# Nanobody substitutions against a PemK/MazF family toxin

Target, a PemK/MazF family toxin of a type II toxin-antitoxin system: MNKGEIILVTFPFTDLSGSKLRPALVLAADRDDVTVAFITTNLQQVNNTDMFVQKSTTNGLKKDSIVKLNKIATLDYSLIMGSVGLLVENELKEVDRKLLLIFNIKDS

Starting nanobody (VHH): QLQLVESGGGLVQAGGSMRLSCAASGSVAGHFMGWHRQAPGKQRELVAAIKNERINYDDSVKGRFTISRDNTKNTVYLQMNSLKVEDTAVYYCARVEDDDEYYAYWGQGTQVTVSS

Predicted starting complex, target first:
């Protein structure tokens, strides 16, 4: 799992024997865990830290969506169904900019 | 109703090879298809997945396992080489439907046992 991948995860955080899945953006991954921001199709609740993503074959999203960059969770790999796509470079730059804002980090 | 049937599991010695098959009752082309495994006392985990040209592997199997598909036979394969005792698990085939929501369908699983 690499930063920028769009993955499907079980939701709510049960095991994969439940069949319902949600998309999430990978922000970081190590051997044991994946840190993600959740993705929603609810376009009514847009904050300045949210990131709009238009569906594409590259990102694998079925509908135009919002990455909720302030809705971060660290997930066990057992909750991950797999990757459906990835964000492109300019979208990843926007993710980074908004993460700096969310965490109050100065980009020098 | 979509049906997924795994086959090809069994007993194999460490260092050996095995090929799993997942026969689907519907088309596999263009759909997310995956292999997951559940070892004794552990949670089910991703092994490999394929959608269109995108393939992803768990790091523990990279270079040893290969996922592939045959769209004319509606079948997904997992070629497993250089098998280790740690690969012992029940292997499940999965498919994601993506109508309005993402929804997972699972096969019943096939046992793979790697002996030292």
């Amino acid at each position: 799992m690499n930063k920028g991948e769009i993955i499907l995860v079980t939701f709510p955080f049960t095991d994969l024997s439940g069949s319902k899945l949600r998309p999430a953006l990978v922000l970081a991954a190590d051997r044991d865990d994946v840190t993600v921001a959740f993705i929603t199709t609810n376009l009514q609740q847009v904050n300045n830290t949210d990131m709009f993503v238009q569906k594409s074959t590259t990102n694998g999203l079925k509908k135009d969506s919002i990455v909720k960059l302030n809705k971060i969770a660290t997930l066990d790999y057992s909750l991950i169904m797999g990757s459906v796509g990835l964000l492109v470079e300019n979208e990843l730059k926007e993710v980074d900019r908004k993460l700096l804002l969310i965490f109050n980090i100065k980009d020098s | 109703q979509l049906q997924l049937v795994e086959s090809g599991g069994g007993l194999v010695q460490a260092g050996g090879s095995m090929r799993l098959s997942c026969a689907a009752s519907g088309s596999v082309a263009g759909h997310f298809m995956g292999w997951h495994r559940q070892a004794p006392g552990k949670q089910r985990e991703l092994v490999a997945a394929i959608k269109n040209e995108r393939i992803n592997y768990d790091d523990s199997v990279k270079g040893r396992f290969t996922i592939s598909r045959d769209n004319t036979k509606n079948t997904v394969y997992l070629q497993m080489n250089s098998l280790k005792v740690e690969d012992t698990a029940v292997y499940y085939c999965a498919r994601v439907e993506d109508d309005d929501e993402y929804y997972a369908y699972w096969g019943q699983g096939t046992q793979v046992t790697v002996s030292s």

The site on the target is mostly loops, including L16 to L21, K62 and K63, and M81 to S83. Strands add E5, L8, P23, V84 and G85, and a helix adds S78. The starting binder lays CDR3 along target S19 to L21, places CDR1 and CDR2 near target G82 to G85, and gathers framework side chains around target M81. Numbering is sequential along each chain and follows no antibody scheme.

All structures and binding changes here come from a model's prediction of the interface, and none is measured. Each mutant is built on and compared with the baseline, the best design up to that point.

## 1. V96I+A104S

V96I+A104S, both in CDR3, is predicted to diminish binding sharply. Binder V96 rests against target L8, L21 and M81, while binder A104 touches L21 and M81 and hydrogen-bonds through its backbone to target S19. The model cannot place the mutant reliably. Both new side chains are larger, so crowding is a possible cause.

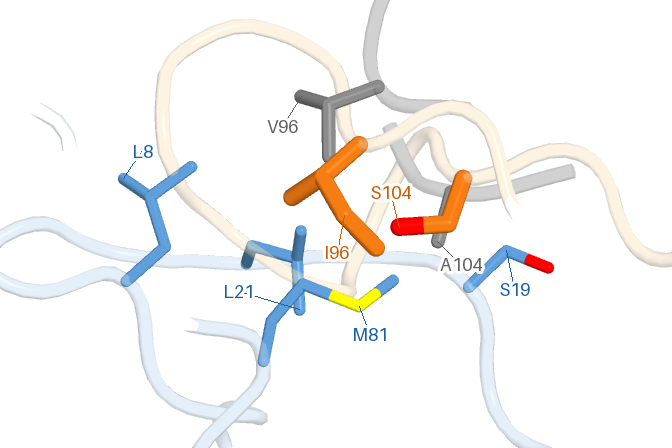
A104S and V96I overlaid on the baseline pose, with old side chains gray, new ones orange, and target L8, S19, L21 and M81 blue. Dashes in these pictures mark polar contacts in a single prediction; the discussion ignores those that don't recur across predictions.

## 2. F32H+Y102L

F32H+Y102L is far less likely to bind, by the model. F32 in CDR1 covers target M81, G82 and V84. Y102 in CDR3 lies against target L8, L21 and P23, pairs backbones with L21 and hydrogen-bonds to the backbone of target K62. The mutant's position is uncertain, but either substitution could weaken nonpolar packing.

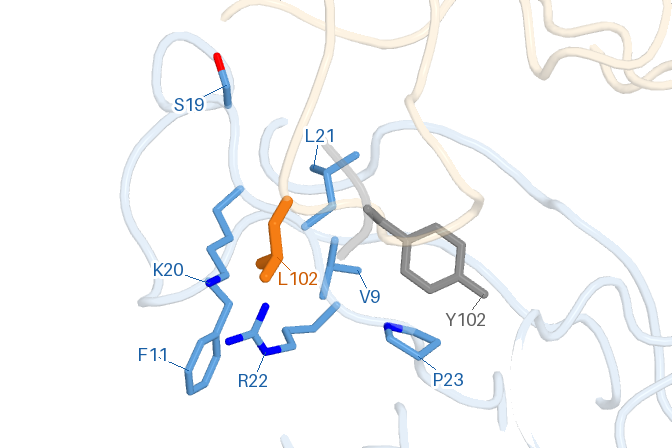
Y102L overlaid on the baseline pose, near target L21, R22 and P23.

## 3. D100Q+Y102E

The CDR3 pair D100Q+Y102E is predicted to be strongly deleterious. Binder D100 only grazes target K62 and K63, whereas Y102E puts a charge where a ring meets hydrophobic surface. That makes Y102E the likelier cause, though there is no dependable structure to confirm it.

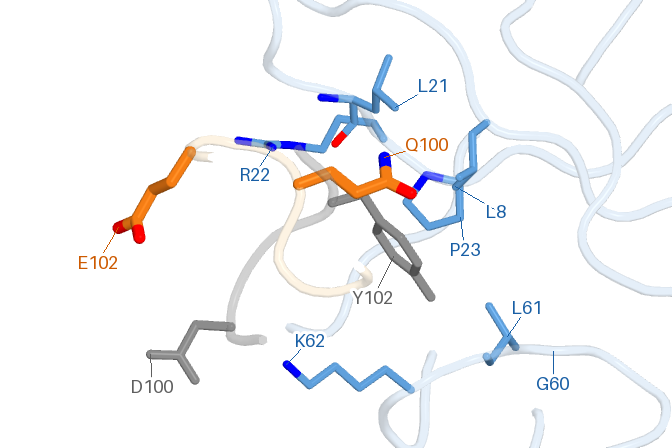
Y102E and D100Q overlaid on the baseline pose, with target L8, L21, P23 and K62.

## 4. A94Q+D98T

With A94Q+D98T in CDR3, the nanobody is much less likely to bind, by the model. Binder A94 sits at the edge of target M81, and binder D98 leans on target K62 and makes a backbone hydrogen bond to it. The new contacts are unresolved. Glutamine may be too bulky for the loop's base, or branched threonine may reshape the loop.

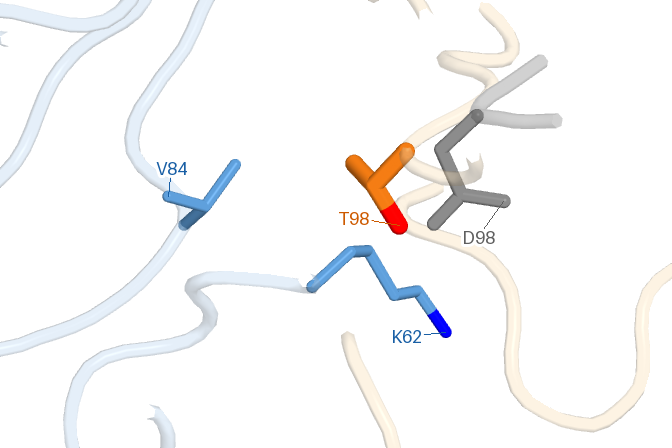
D98T beside target K62 and V84.

## 5. D99Q+Y102E

D99Q+Y102E is predicted to diminish binding greatly. Binder D99 holds target K62 through a backbone hydrogen bond, which glutamine could in principle keep. No clear binding mode emerges, and suspicion again falls on the glutamate at binder position 102.

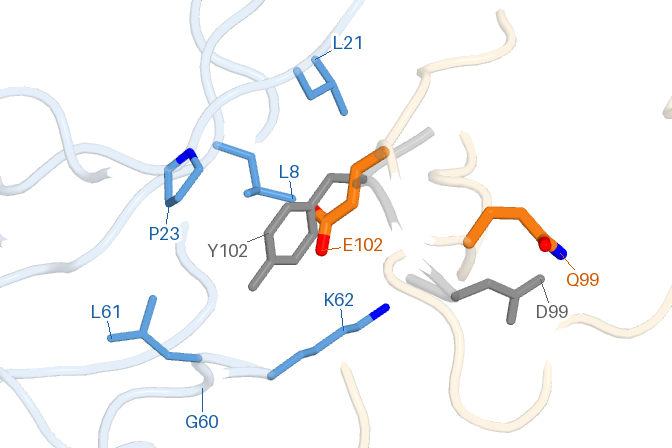
Y102E and D99Q with target L8, L21, P23 and K62.

## 6. V96T+D99G

Combining V96T+D99G is predicted to be highly deleterious. Threonine brings a hydroxyl to where binder V96 meets the nonpolar target residues L8, L21 and M81, and glycine may loosen CDR3 beside target K62. Either could explain why the mutant finds no convincing fit.

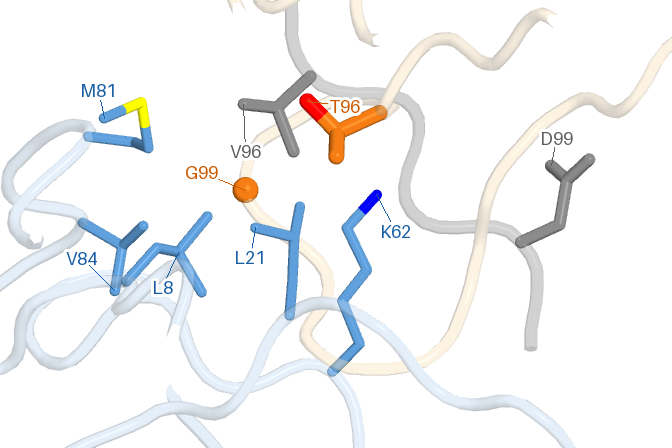
V96T and D99G with target L8, L21, K62 and M81.

## 7. R54K+Y102F

By the model, R54K+Y102F is less likely to bind, though the drop is smaller than for the preceding mutants. R54 in CDR2 forms a salt bridge with target E5 and lies along target S83, G85 and L86. Lysine keeps the charge with less reach, and phenylalanine keeps the ring of binder Y102 without its hydroxyl. This similarity may soften the loss, but the mutant's placement remains doubtful.

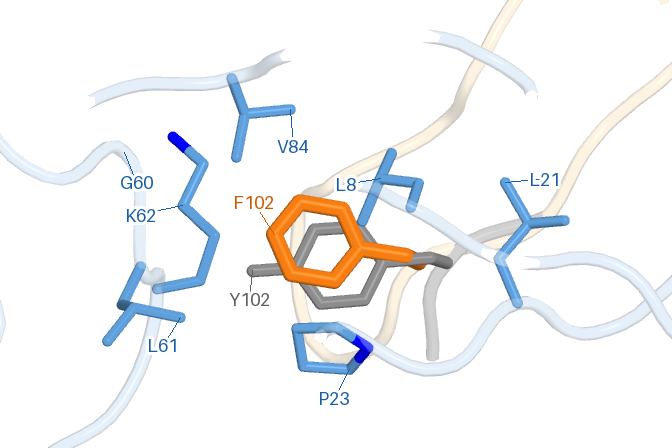
Y102F among target L8, L21, P23 and K62.

## 8. Y102I

Y102I alone is predicted to diminish binding severely. The mutant has no trustworthy pose, but this single substitution shows that binder position 102 matters in its own right. A short, branched side chain probably cannot span target L8, L21 and P23 as the ring does.

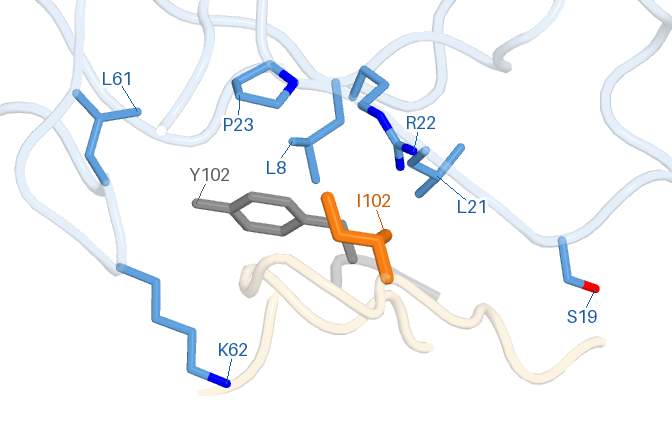
Y102I overlaid on the baseline pose, with target L8, L21, P23 and K62.

## 9. Y102V

Y102V is predicted to be strongly deleterious. Valine is smaller still than isoleucine, and its contacts cannot be assigned either. Hydrophobic character alone appears insufficient against target L8, L21 and P23.

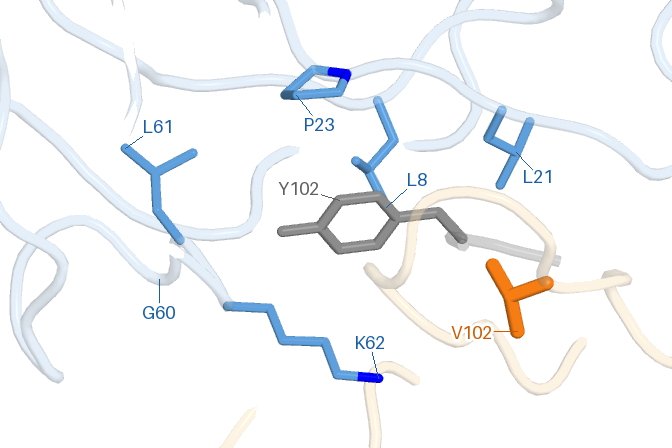
Y102V overlaid on the baseline pose, near target L8, L21 and P23.

## 10. F32H+R54H

F32H+R54H leaves the nanobody far less likely to bind, by the model. Histidine is more polar than binder F32, which faces target M81 and V84. It is also shorter than binder R54 and mostly uncharged, so it may reach target E5 and the nearby strand poorly. The complex is uncertain, and the two effects cannot be separated.

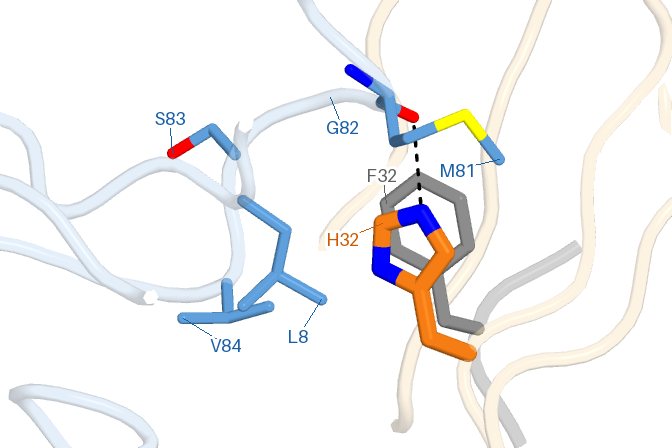
F32H beside target M81, G82, S83 and V84.

## 11. N56G+Y102V

N56G+Y102V is predicted to diminish binding steeply. N56 in CDR2 just brushes target G82 and S83, and the mutant cannot be positioned with confidence. Y102V causes a large loss by itself, so this pair says little about the glycine.

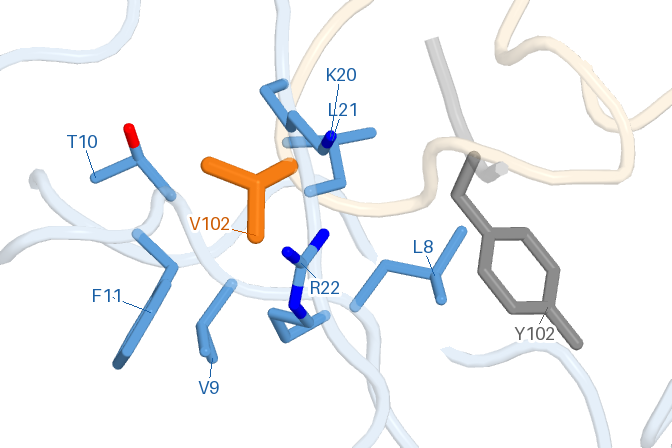
Y102V overlaid on the baseline pose, with target L8, F11, K20 and L21.

## 12. R54G+D100T

R54G+D100T is predicted to be very deleterious. Glycine removes the binder side chain that covers target S83, G85 and L86, while binder D100 has only marginal contact with target K62 and K63. Lost CDR2 packing is a plausible cause, although the model offers no reliable complex. The starting design remains the baseline.

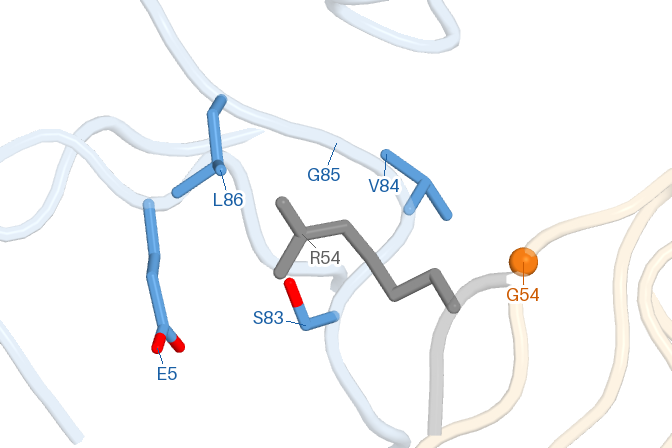
R54G with target E5, S83, G85 and L86.

## 13. D98Y+Y102W

D98Y+Y102W is predicted to boost binding, and both substitutions enter the baseline. Binder W102 keeps the packing against target L8, L21 and P23 and the backbone pairing with L21. It trades the hydrogen bond to target K62 for packing on that residue, suggesting that a broad ring matters more than the hydroxyl.

Binder Y98 still rests on target K62 but lacks the earlier backbone hydrogen bond, and binder D100 gains a salt bridge with target K63. Neither substitution is tested alone, so the gain belongs to the pair.

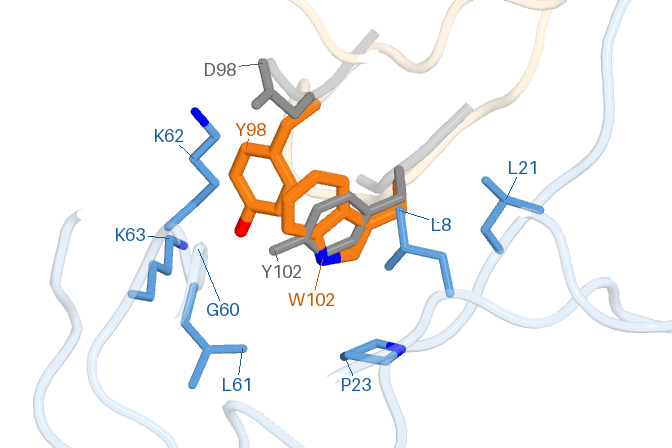
Y102W and D98Y with target L8, L21, P23, K62 and K63.

## 14. A49S+R54L

A49S+R54L, both in CDR2, is predicted to be beneficial and is carried forward. In the baseline, binder R54 touches target S83 and G85 but no longer bridges to target E5. L54 covers target S83 through L86, so a compact hydrophobic side chain may suit this stretch. Binder S49 skims target S83, where alanine has no consistent contact, and its share of the gain is unknown.

Elsewhere, binder K51 picks up contact with target V84 as binder F32 loses it, and binder V96 regains target M81.

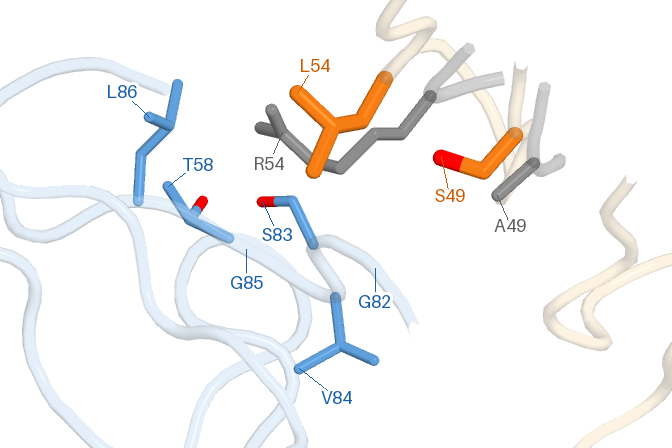
R54L and A49S along target S83, V84, G85 and L86.

## 15. F32L

With F32L in CDR1, the nanobody is more likely to bind, by the model, and this mutant becomes the baseline. Packing at this position shifts from target M81, G82 and S83 to G82, S83 and V84. Binder N56 gains a hydrogen bond to target E5.

The improvement comes even though binder H36 loses its hydrogen bond to the target M81 backbone and binder E101 loses its salt bridge with target K20. Leucine may fit this surface better while keeping it nonpolar.

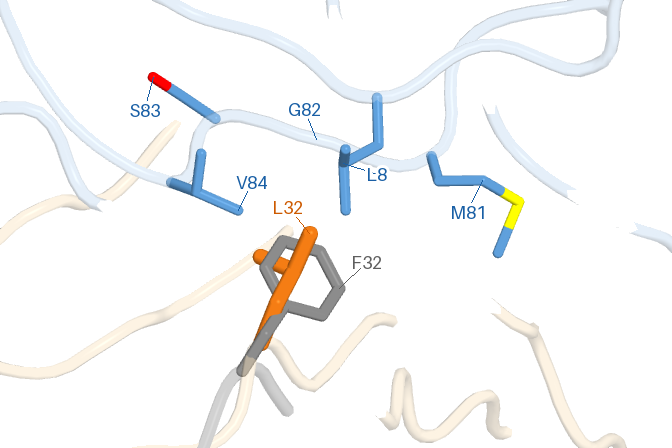
F32L beside target M81, G82, S83 and V84.

## 16. D100E+Y103L

D100E+Y103L in CDR3 is predicted to be neutral, and the baseline stays as it is. Binder E100 gives up the aspartate's salt bridge with target K63, while binder L103 lies against target K20 as tyrosine does. Binder A104 gains packing on target S19 but loses its contact with target M81 and its backbone bond to target G18. Unless the changes offset each other, neither the salt bridge nor this ring seems essential.

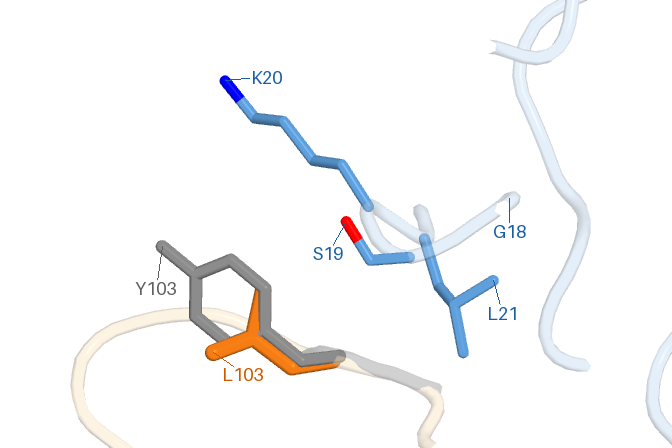
Y103L with target G18, S19, K20 and L21.

## The best design and what the target wants

The best design carries F32L+A49S+R54L+D98Y+Y102W. By the model, it is far more likely to bind than the start, and its interface is predicted with confidence.

Its sequence: QLQLVESGGGLVQAGGSMRLSCAASGSVAGHLMGWHRQAPGKQRELVASIKNELINYDDSVKGRFTISRDNTKNTVYLQMNSLKVEDTAVYYCARVEYDDEWYAYWGQGTQVTVSS

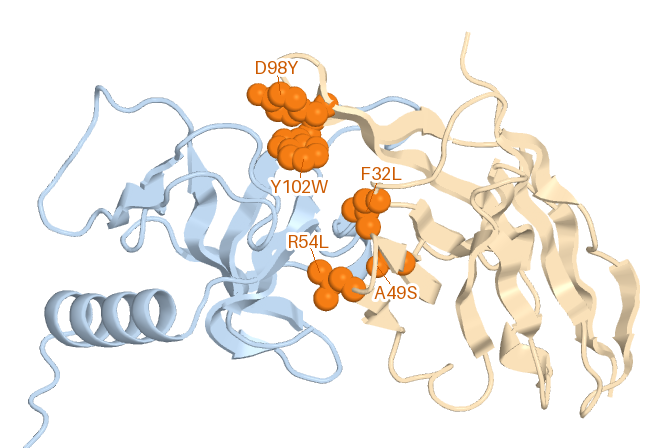
The final complex, with the target pale blue, the binder pale orange and the side chains that differ from the start as orange spheres.

The predictions favor a large aromatic side chain at binder position 102, where tryptophan meets target L8, L21, P23, K62 and V84. Around it, the backbones of binder W102 and A104 pair with target G18, S19 and L21, and binder Y98 rests on target K62. They also favor leucine at binder position 32 and, alongside S49, at position 54, together covering target G82 to G85. Binder framework residues H36, L46 and W106 surround target M81, though they are never varied.

The clearest things to avoid are isoleucine and valine at binder position 102. Paired substitutions also caution against leucine or glutamate there, histidine at 32, glycine or histidine at 54, and larger or more polar replacements for A94, V96 and A104. Binder positions 100 and 103 appear more tolerant, accepting glutamate and leucine together with little predicted change in binding.